User: How can a small helical binder settle on a patch of loops and strand edges full of long, flexible, charged side chains that water already solvates well? The target is a putative beta-lactamase-inhibitor-like PepSY-like domain-containing protein from Alistipes.

Target: MKRFWIALLGAGLFATAAFAGGDEVPVRMHELPDAAKTLVKKYFHDIEVVSATMEKGVAPSYEVKLADGTKIDFDARGEWTDVERPGGVVPDGLIPQPILKFVAANYPGRHVRGVERDGRNHEITLDNGLELKFNRRFRLVETDH

Starting minibinder: DNEEILKDIIKLLEKIIETLEELEDALEDDPDGDDPAVKRMIRYIREIIKFAEELQMVLELQQ

Predicted structure:
Amino acid sequence: MKRFWIALLGAGLFATAAFAGGDEVPVRMHELPDAAKTLVKKYFHDIEVVSATMEKGVAPSYEVKLADGTKIDFDARGEWTDVERPGGVVPDGLIPQPILKFVAANYPGRHVRGVERDGRNHEITLDNGLELKFNRRFRLVETDH
Amino acid sequence: DNEEILKDIIKLLEKIIETLEELEDALEDDPDGDDPAVKRMIRYIREIIKFAEELQMVLELQQ
Repeated sequence: MKRFWIALLGAGLFATAAFAGGDEVPVRMHELPDAAKTLVKKYFHDIEVVSATMEKGVAPSYEVKLADGTKIDFDARGEWTDVERPGGVVPDGLIPQPILKFVAANYPGRHVRGVERDGRNHEITLDNGLELKFNRRFRLVETDH
Repeated sequence: DNEEILKDIIKLLEKIIETLEELEDALEDDPDGDDPAVKRMIRYIREIIKFAEELQMVLELQQ
């Protein structure tokens, strides 16, 4: 196997931190995969897009930043992988119902400001900074702050 | 033929992912699932699944 594949395997696509500069290039919204454009239109149509960038790689990834500080990351297929709203609330439609019910029951009065999706697993960040990790059966497996 | 080989590799990765997900479920349901060593094994399995899913996505994009 060529060194390129070994480096990809060793680093993992999720482990490459997005660095400012280097392998990131600005892109226009119409250059995003269709699924990413659809998500932004469905949930964030009333908020101006400030930037869209592509991180180069064998499987490129994308980031959209909105005027209200919202950041949305997408994989190469255009499927969202991270939604962060530091001054807002993540739309309920992006969060599985069992997780919404869990948060409402166990953290009343808290709001979800961030959701990360890793395959079928979810990590939720609440407005107080608490991180909740759920497995693919929607069971809480880790709490971190 | 390269296209057929890629399809076969993608299907193999799918079976590997499914098998690892079943193993993850079994470890989480194990009465000793709170043991730090069992939790560490679950994290390693999750990392392997994530890697396999990314590789599968890369191969799908080359078709």

Expert: Its contacts have to repay the cost of displacing that water and holding those side chains still. All structures and outcomes here come from computation, and none is a measured affinity. The starting design, our initial running best, has no reliably predicted position on the target.

User: What does glutamate in place of the binder's Met57, on helix 2, do?

Expert: It scores below the start. A hydrophobic side chain becomes an acid, but neither design docks convincingly, so contacts cannot say why.

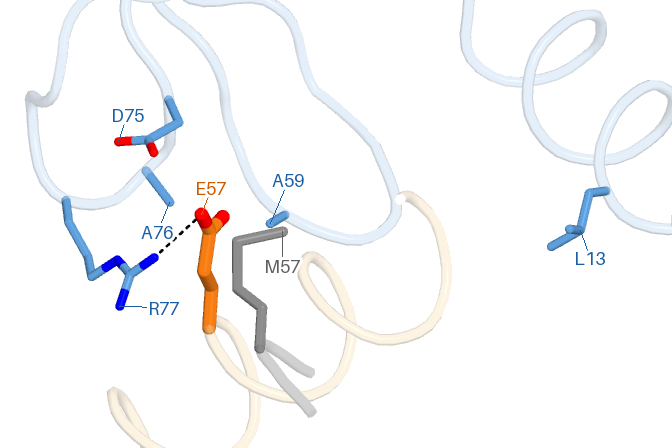
Glutamate (new, orange) in place of binder Met57 (old, gray), with target Leu13, Ala59, Asp75, Ala76 and Arg77 (blue). Throughout, dashed lines are the polar contacts of just the one model drawn; only those that persist from model to model count as bonds in the text.

User: And lysine in place of Arg46 with isoleucine in place of Lys50?

Expert: The predicted effect is negative. Helix 2 gives up a positive charge, and the placement stays too uncertain to interpret.

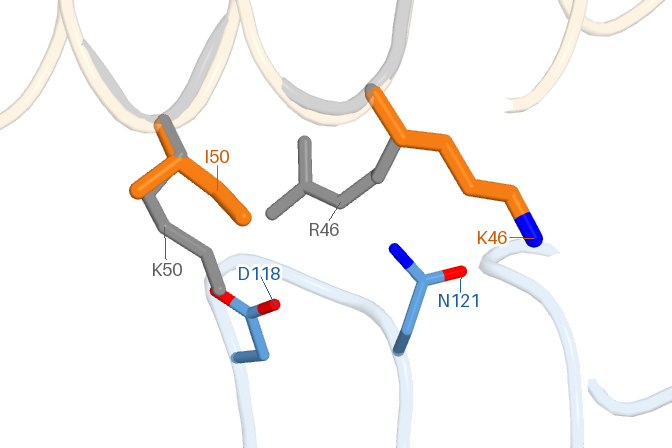
Lysine in place of binder Arg46 and isoleucine in place of Lys50, with target Asp118 and Asn121, the old binder overlaid on the new pose.

User: Valine in place of Glu21, with tyrosine in place of Met57?

Expert: This step is a predicted loss. Helix 1 sheds an acid and helix 2 gains a ring, still without a trustworthy interface to examine.

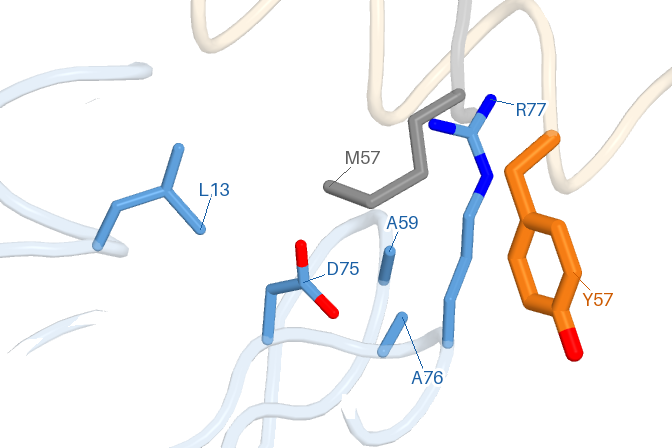
Tyrosine in place of binder Met57, with target Asp75, Ala76 and Arg77.

User: Tryptophan in place of Asp25?

Expert: It scores below the start. A large aromatic at this helix 1 position leaves the docking unresolved.

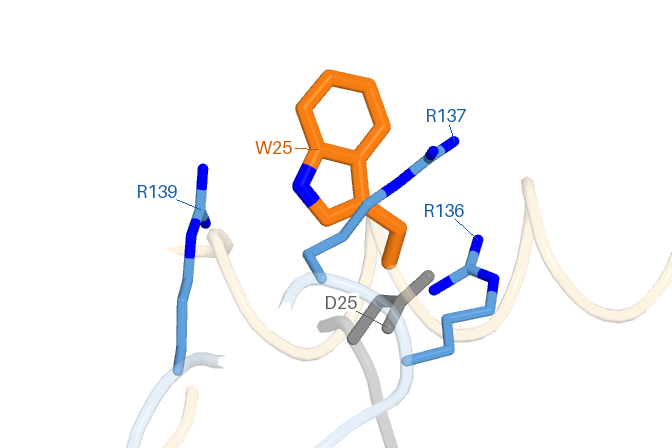
Tryptophan in place of binder Asp25, with target Arg136, Arg137 and Arg139.

User: Tyrosine in place of Glu21?

Expert: That is a large predicted gain, and it becomes the running best. The binder now takes a definite position. From helix 1, Tyr21 hydrogen-bonds to the backbone of target Arg120 and lies against target Arg120 and Arg136. The ring probably gives the arginines a flat surface to rest on, while the bond to the backbone fixes its orientation.

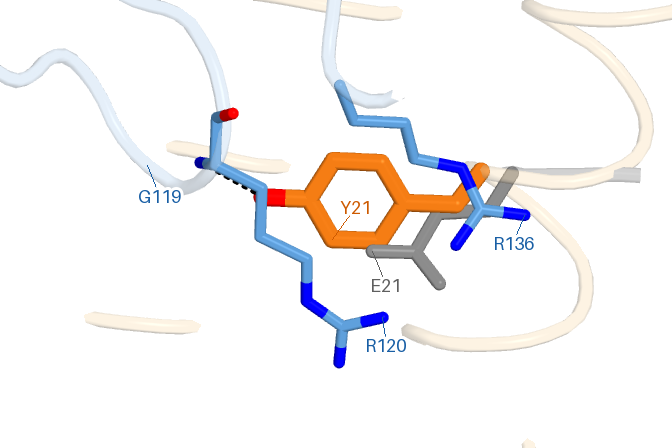
Tyrosine in place of binder Glu21, with target Gly119, Arg120 and Arg136.

User: What about phenylalanine in place of Tyr21 and leucine in place of Glu53?

Expert: The pair scores far below the running best, and the docking becomes uncertain. Phenylalanine keeps the ring but lacks the hydroxyl, the likely link to the target backbone. Binder Glu53, which grazes target Gly119 and Arg120, changes too, so the hydroxyl's role is not isolated.

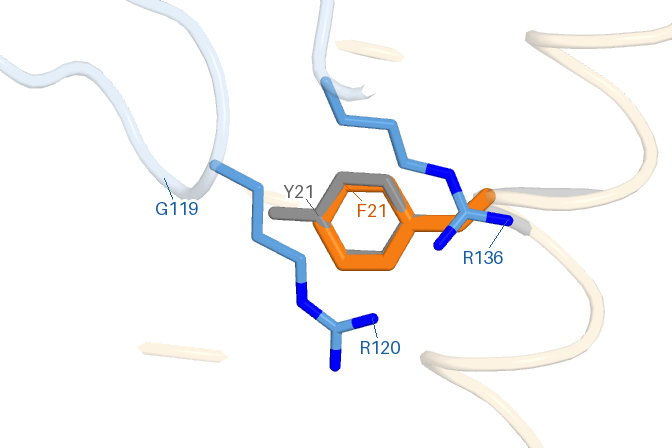
Phenylalanine in place of binder Tyr21, overlaid on the earlier pose, with target Gly119, Arg120 and Arg136.

User: Glycine in place of Arg46?

Expert: A predicted loss. Light contacts with target Asn121, Asn135 and Val141 disappear, as does the hydrogen bond from binder Glu24 to target Asn121. Glycine's flexibility may also loosen helix 2.

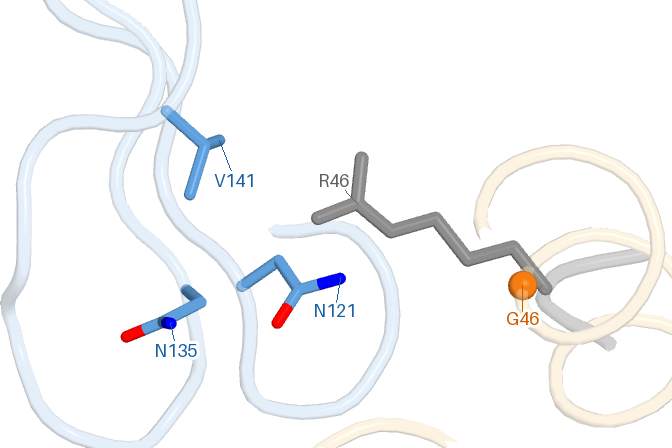
Glycine in place of binder Arg46, with target Asn121, Asn135 and Val141.

User: Arginine in place of Glu53?

Expert: The predicted effect is negative. The arginine rests against target Gly119, which the glutamate only brushes, but bringing a positive charge near target Arg120 may outweigh that closer fit.

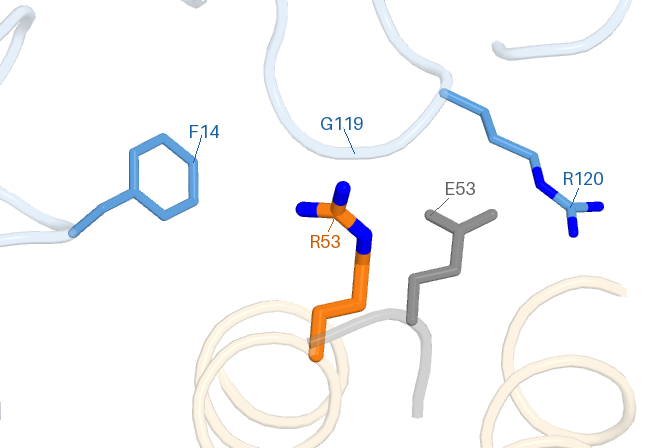
Arginine in place of binder Glu53, with target Phe14, Gly119 and Arg120.

User: Arginine in place of Glu24?

Expert: This mutation brings a large predicted loss. On helix 1, Glu24 hydrogen-bonds to target Asn121, whereas the variant has no dependable placement. A long cation here plausibly sits badly against an arginine-rich surface.

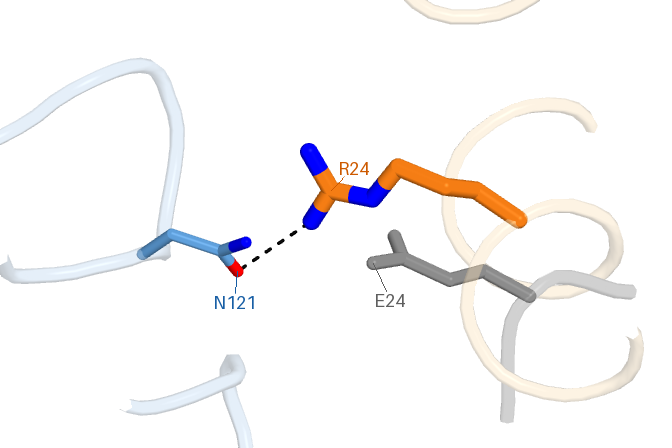
Arginine in place of binder Glu24, with target Asn121.

User: Alanine in place of both Asp29 and Ile48?

Expert: It scores below the running best. Binder Asp29's salt bridges to target Arg137 and Arg139 vanish, and binder Glu28 loses its own to Arg137. A new bridge from binder Glu18 to target Arg136 apparently fails to compensate. Position 48 makes no lasting target contact either way, though shrinking it could weaken the binder's own packing.

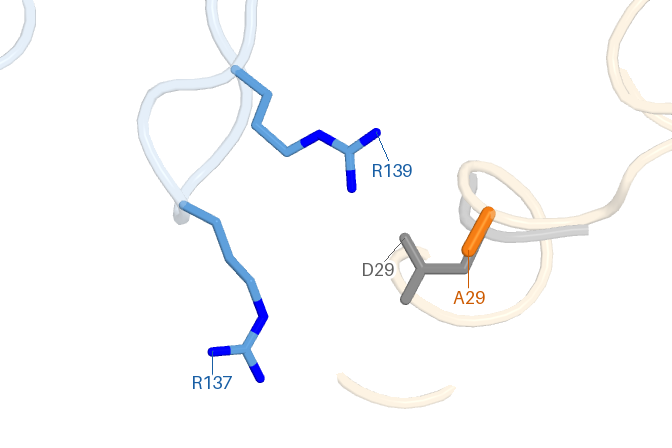
Alanine in place of binder Asp29, with target Arg137 and Arg139.

User: Valine in place of both Asp29 and Leu61?

Expert: The predicted effect is strongly negative, with no reliable docking left. Valine cannot pair with target Arg137 and Arg139, and its branching suits helices poorly. Binder Leu61 only skims target Ala76, but its share of the loss cannot be separated.

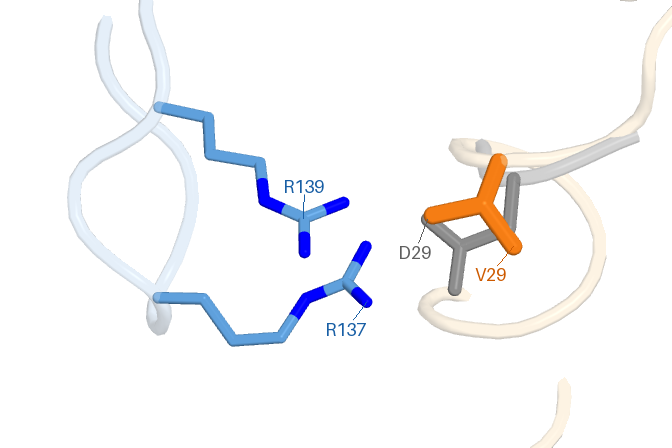
Valine in place of binder Asp29, overlaid on the earlier pose, with target Arg137 and Arg139.

User: Glutamine in place of Tyr21?

Expert: It falls far below the running best, and the binder's position is no longer defined. Glutamine can form hydrogen bonds but has no ring to lay against target Arg120 and Arg136, which suggests that polarity alone is insufficient.

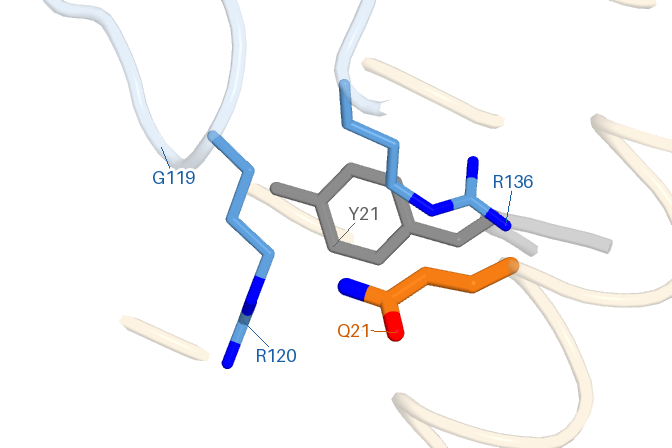
Glutamine in place of binder Tyr21, with target Gly119, Arg120 and Arg136.

User: Aspartate in place of Glu18, with arginine in place of Asp29?

Expert: Together they give a predicted loss. The shorter acid keeps the salt bridge to target Arg120. Binder Arg29 leans on target Arg139, but puts positive charge beside it and target Arg137, probably turning attraction into repulsion. Binder Glu22 gains bridges to target Arg136 and Arg137, while binder Glu28 trades its bridge to Arg137 for contact with target Val141.

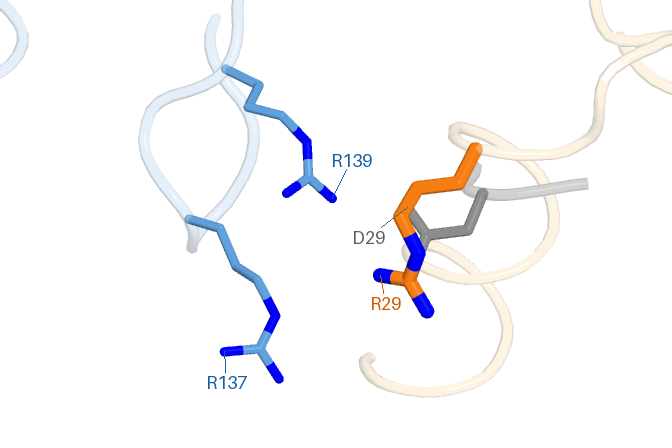
Arginine in place of binder Asp29, with target Arg137 and Arg139.

User: Threonine in place of Glu24, with lysine in place of Glu54?

Expert: This scores above the running best, so both mutations are carried forward with Tyr21. Neither new residue touches the target consistently, and the hydrogen bond to target Asn121 goes, so it appears dispensable. Elsewhere, binder Glu14 pairs with target Arg120, binder Glu18 pairs with target Arg136, and binder Glu28 settles against target Val141. Helix 1 may be seated better, though neither mutation can take the credit alone.

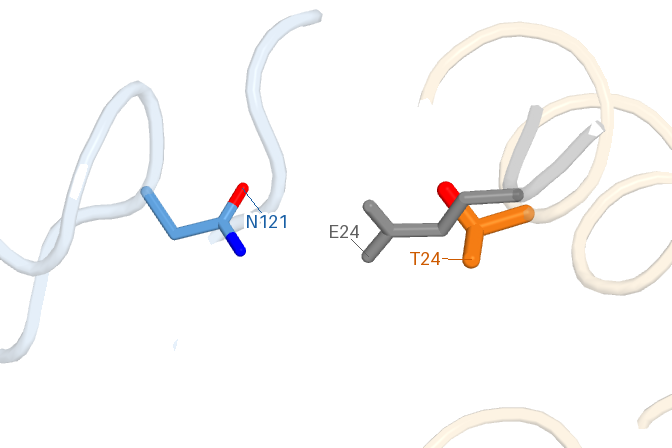
Threonine in place of binder Glu24, with target Asn121.

User: Glutamine in place of Ile17, with tryptophan in place of Glu22?

Expert: A large predicted loss follows, and the docking turns unreliable. Binder Ile17 only brushes target Arg120, as binder Glu22 does target Arg136, so those contacts hardly explain the size. Disturbed helix packing or added bulk beside binder Tyr21 could contribute.

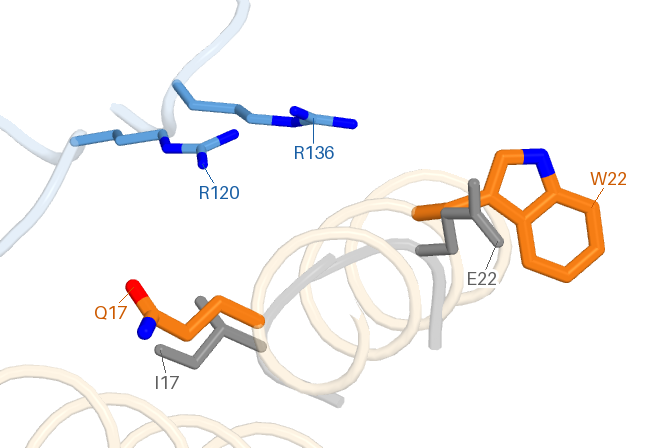
Glutamine in place of binder Ile17 and tryptophan in place of Glu22, with target Arg120 and Arg136.

User: Arginine in place of Ile49?

Expert: The predicted effect is positive, making this the running best. Ile49 has no stable target contact, whereas Arg49 reaches from helix 2 to form a salt bridge with target Asp118. That pairing seems to outweigh its costs: binder Glu53 now lies near the like-charged Asp118, binder Glu14 loses its bridge to target Arg120, and a backbone hydrogen bond between binder Asp25 and target Arg137 goes.

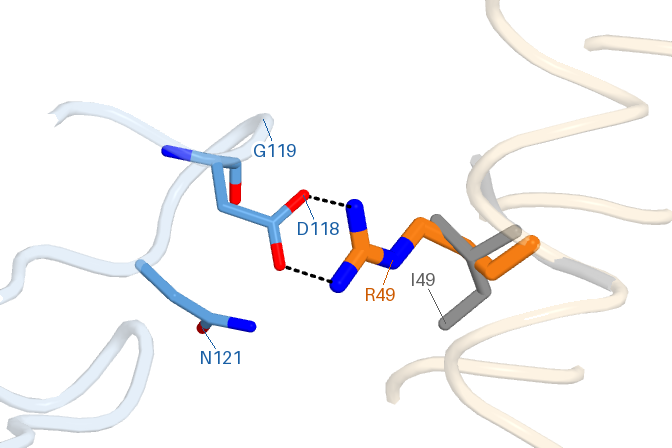
Arginine in place of binder Ile49, with target Asp118, Gly119 and Asn121.

User: Tyrosine in place of Glu28?

Expert: It scores far below the running best. On helix 1, Glu28 hydrogen-bonds to target Asn135 and rests against target Val141, while the variant cannot be placed with confidence. The ring may be too bulky, and the negative charge near target Arg137 may be missed.

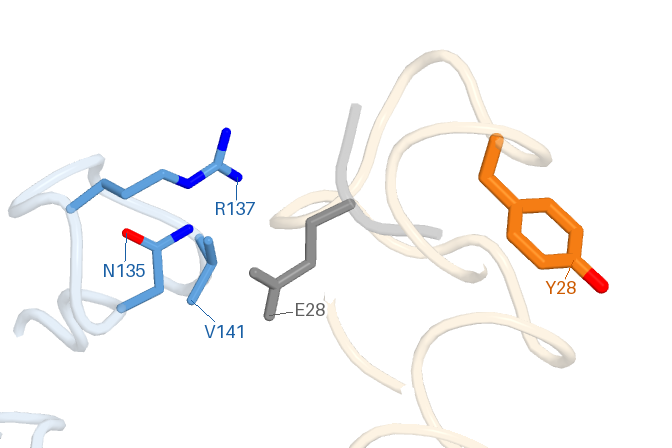
Tyrosine in place of binder Glu28, overlaid on the earlier pose, with target Asn135, Arg137 and Val141.

User: Tyrosine in place of Glu28, plus leucine in place of Lys7?

Expert: That too is a large predicted loss, without a settled placement. Binder Lys7 has no regular contact with the target, and replacing it does not rescue the tyrosine.

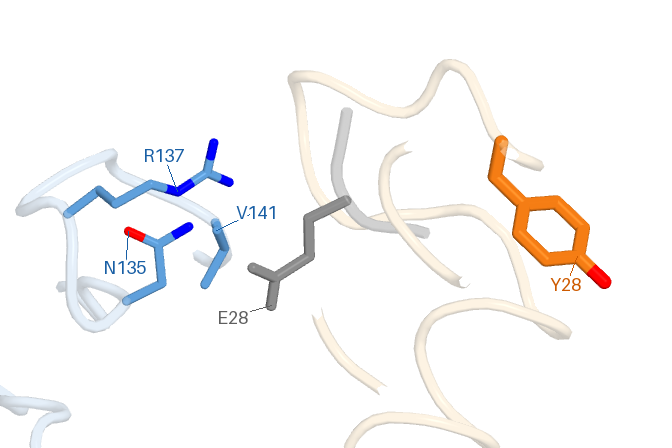
Tyrosine in place of binder Glu28, superposed on the earlier pose, with target Asn135, Arg137 and Val141.

User: Tyrosine in place of Glu28, plus arginine in place of Lys50?

Expert: The predicted effect is strongly negative, and the docking is again undefined. Binder Lys50 lies against target Asp118, and arginine preserves its charge. The tyrosine is the likelier cause, since it produces a large loss by itself.

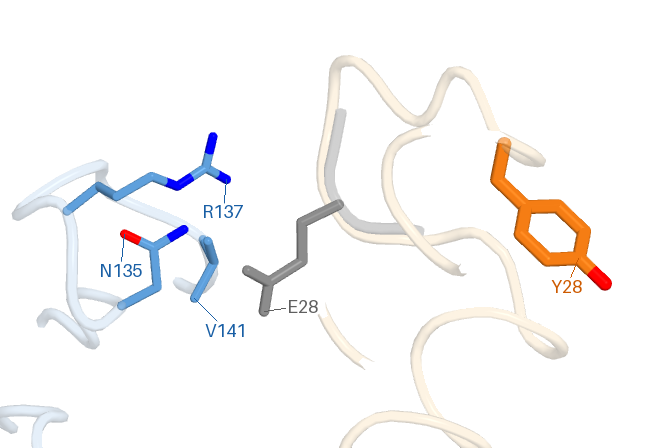
Tyrosine in place of binder Glu28, set on the earlier pose, with target Asn135, Arg137 and Val141.

User: Which design is best overall?

Expert: It carries tyrosine in place of Glu21, threonine in place of Glu24, arginine in place of Ile49 and lysine in place of Glu54. It scores far above the start and has a confidently predicted interface.

Its sequence: DNEEILKDIIKLLEKIIETLYELTDALEDDPDGDDPAVKRMIRYIREIRKFAEKLQMVLELQQ

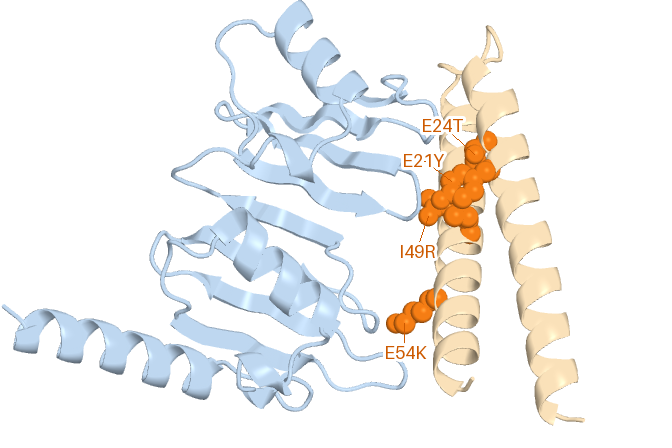
The whole final complex, with the target pale blue, the binder pale orange and side chains that differ from the start as orange spheres.

User: What does this target want from a binder?

Expert: The predictions favor a tyrosine at binder position 21, with its ring against target Arg120 and Arg136 and a hydrogen bond to the backbone. Around it they favor an acidic face on helix 1: Glu18 pairs with target Arg120 and Arg136, Asp25 with target Arg136 and Arg137, and Asp29 with target Arg137 and Arg139. Binder Glu28 meets target Asn135 and Val141.

On helix 2 they favor arginine at position 49, facing target Asp118, which binder Lys50 also touches. Farther along, binder Met57 covers target Asp75, Ala76 and Arg77, binder Val58 meets the target's own Val58, and binder Glu60 pairs with target Arg77, though no step tests those contacts in a well-placed design. Binder Thr24 and Lys54 are favored as a pair, apparently indirectly.

The predictions argue against replacing binder Tyr21, putting tyrosine at 28 or glycine at 46, and placing arginine at 24 or 53. Every variant lacking the acid at 29 also scores lower, although each carries another mutation. Added positive charge at the interface seems to pay where a target acid is there to receive it.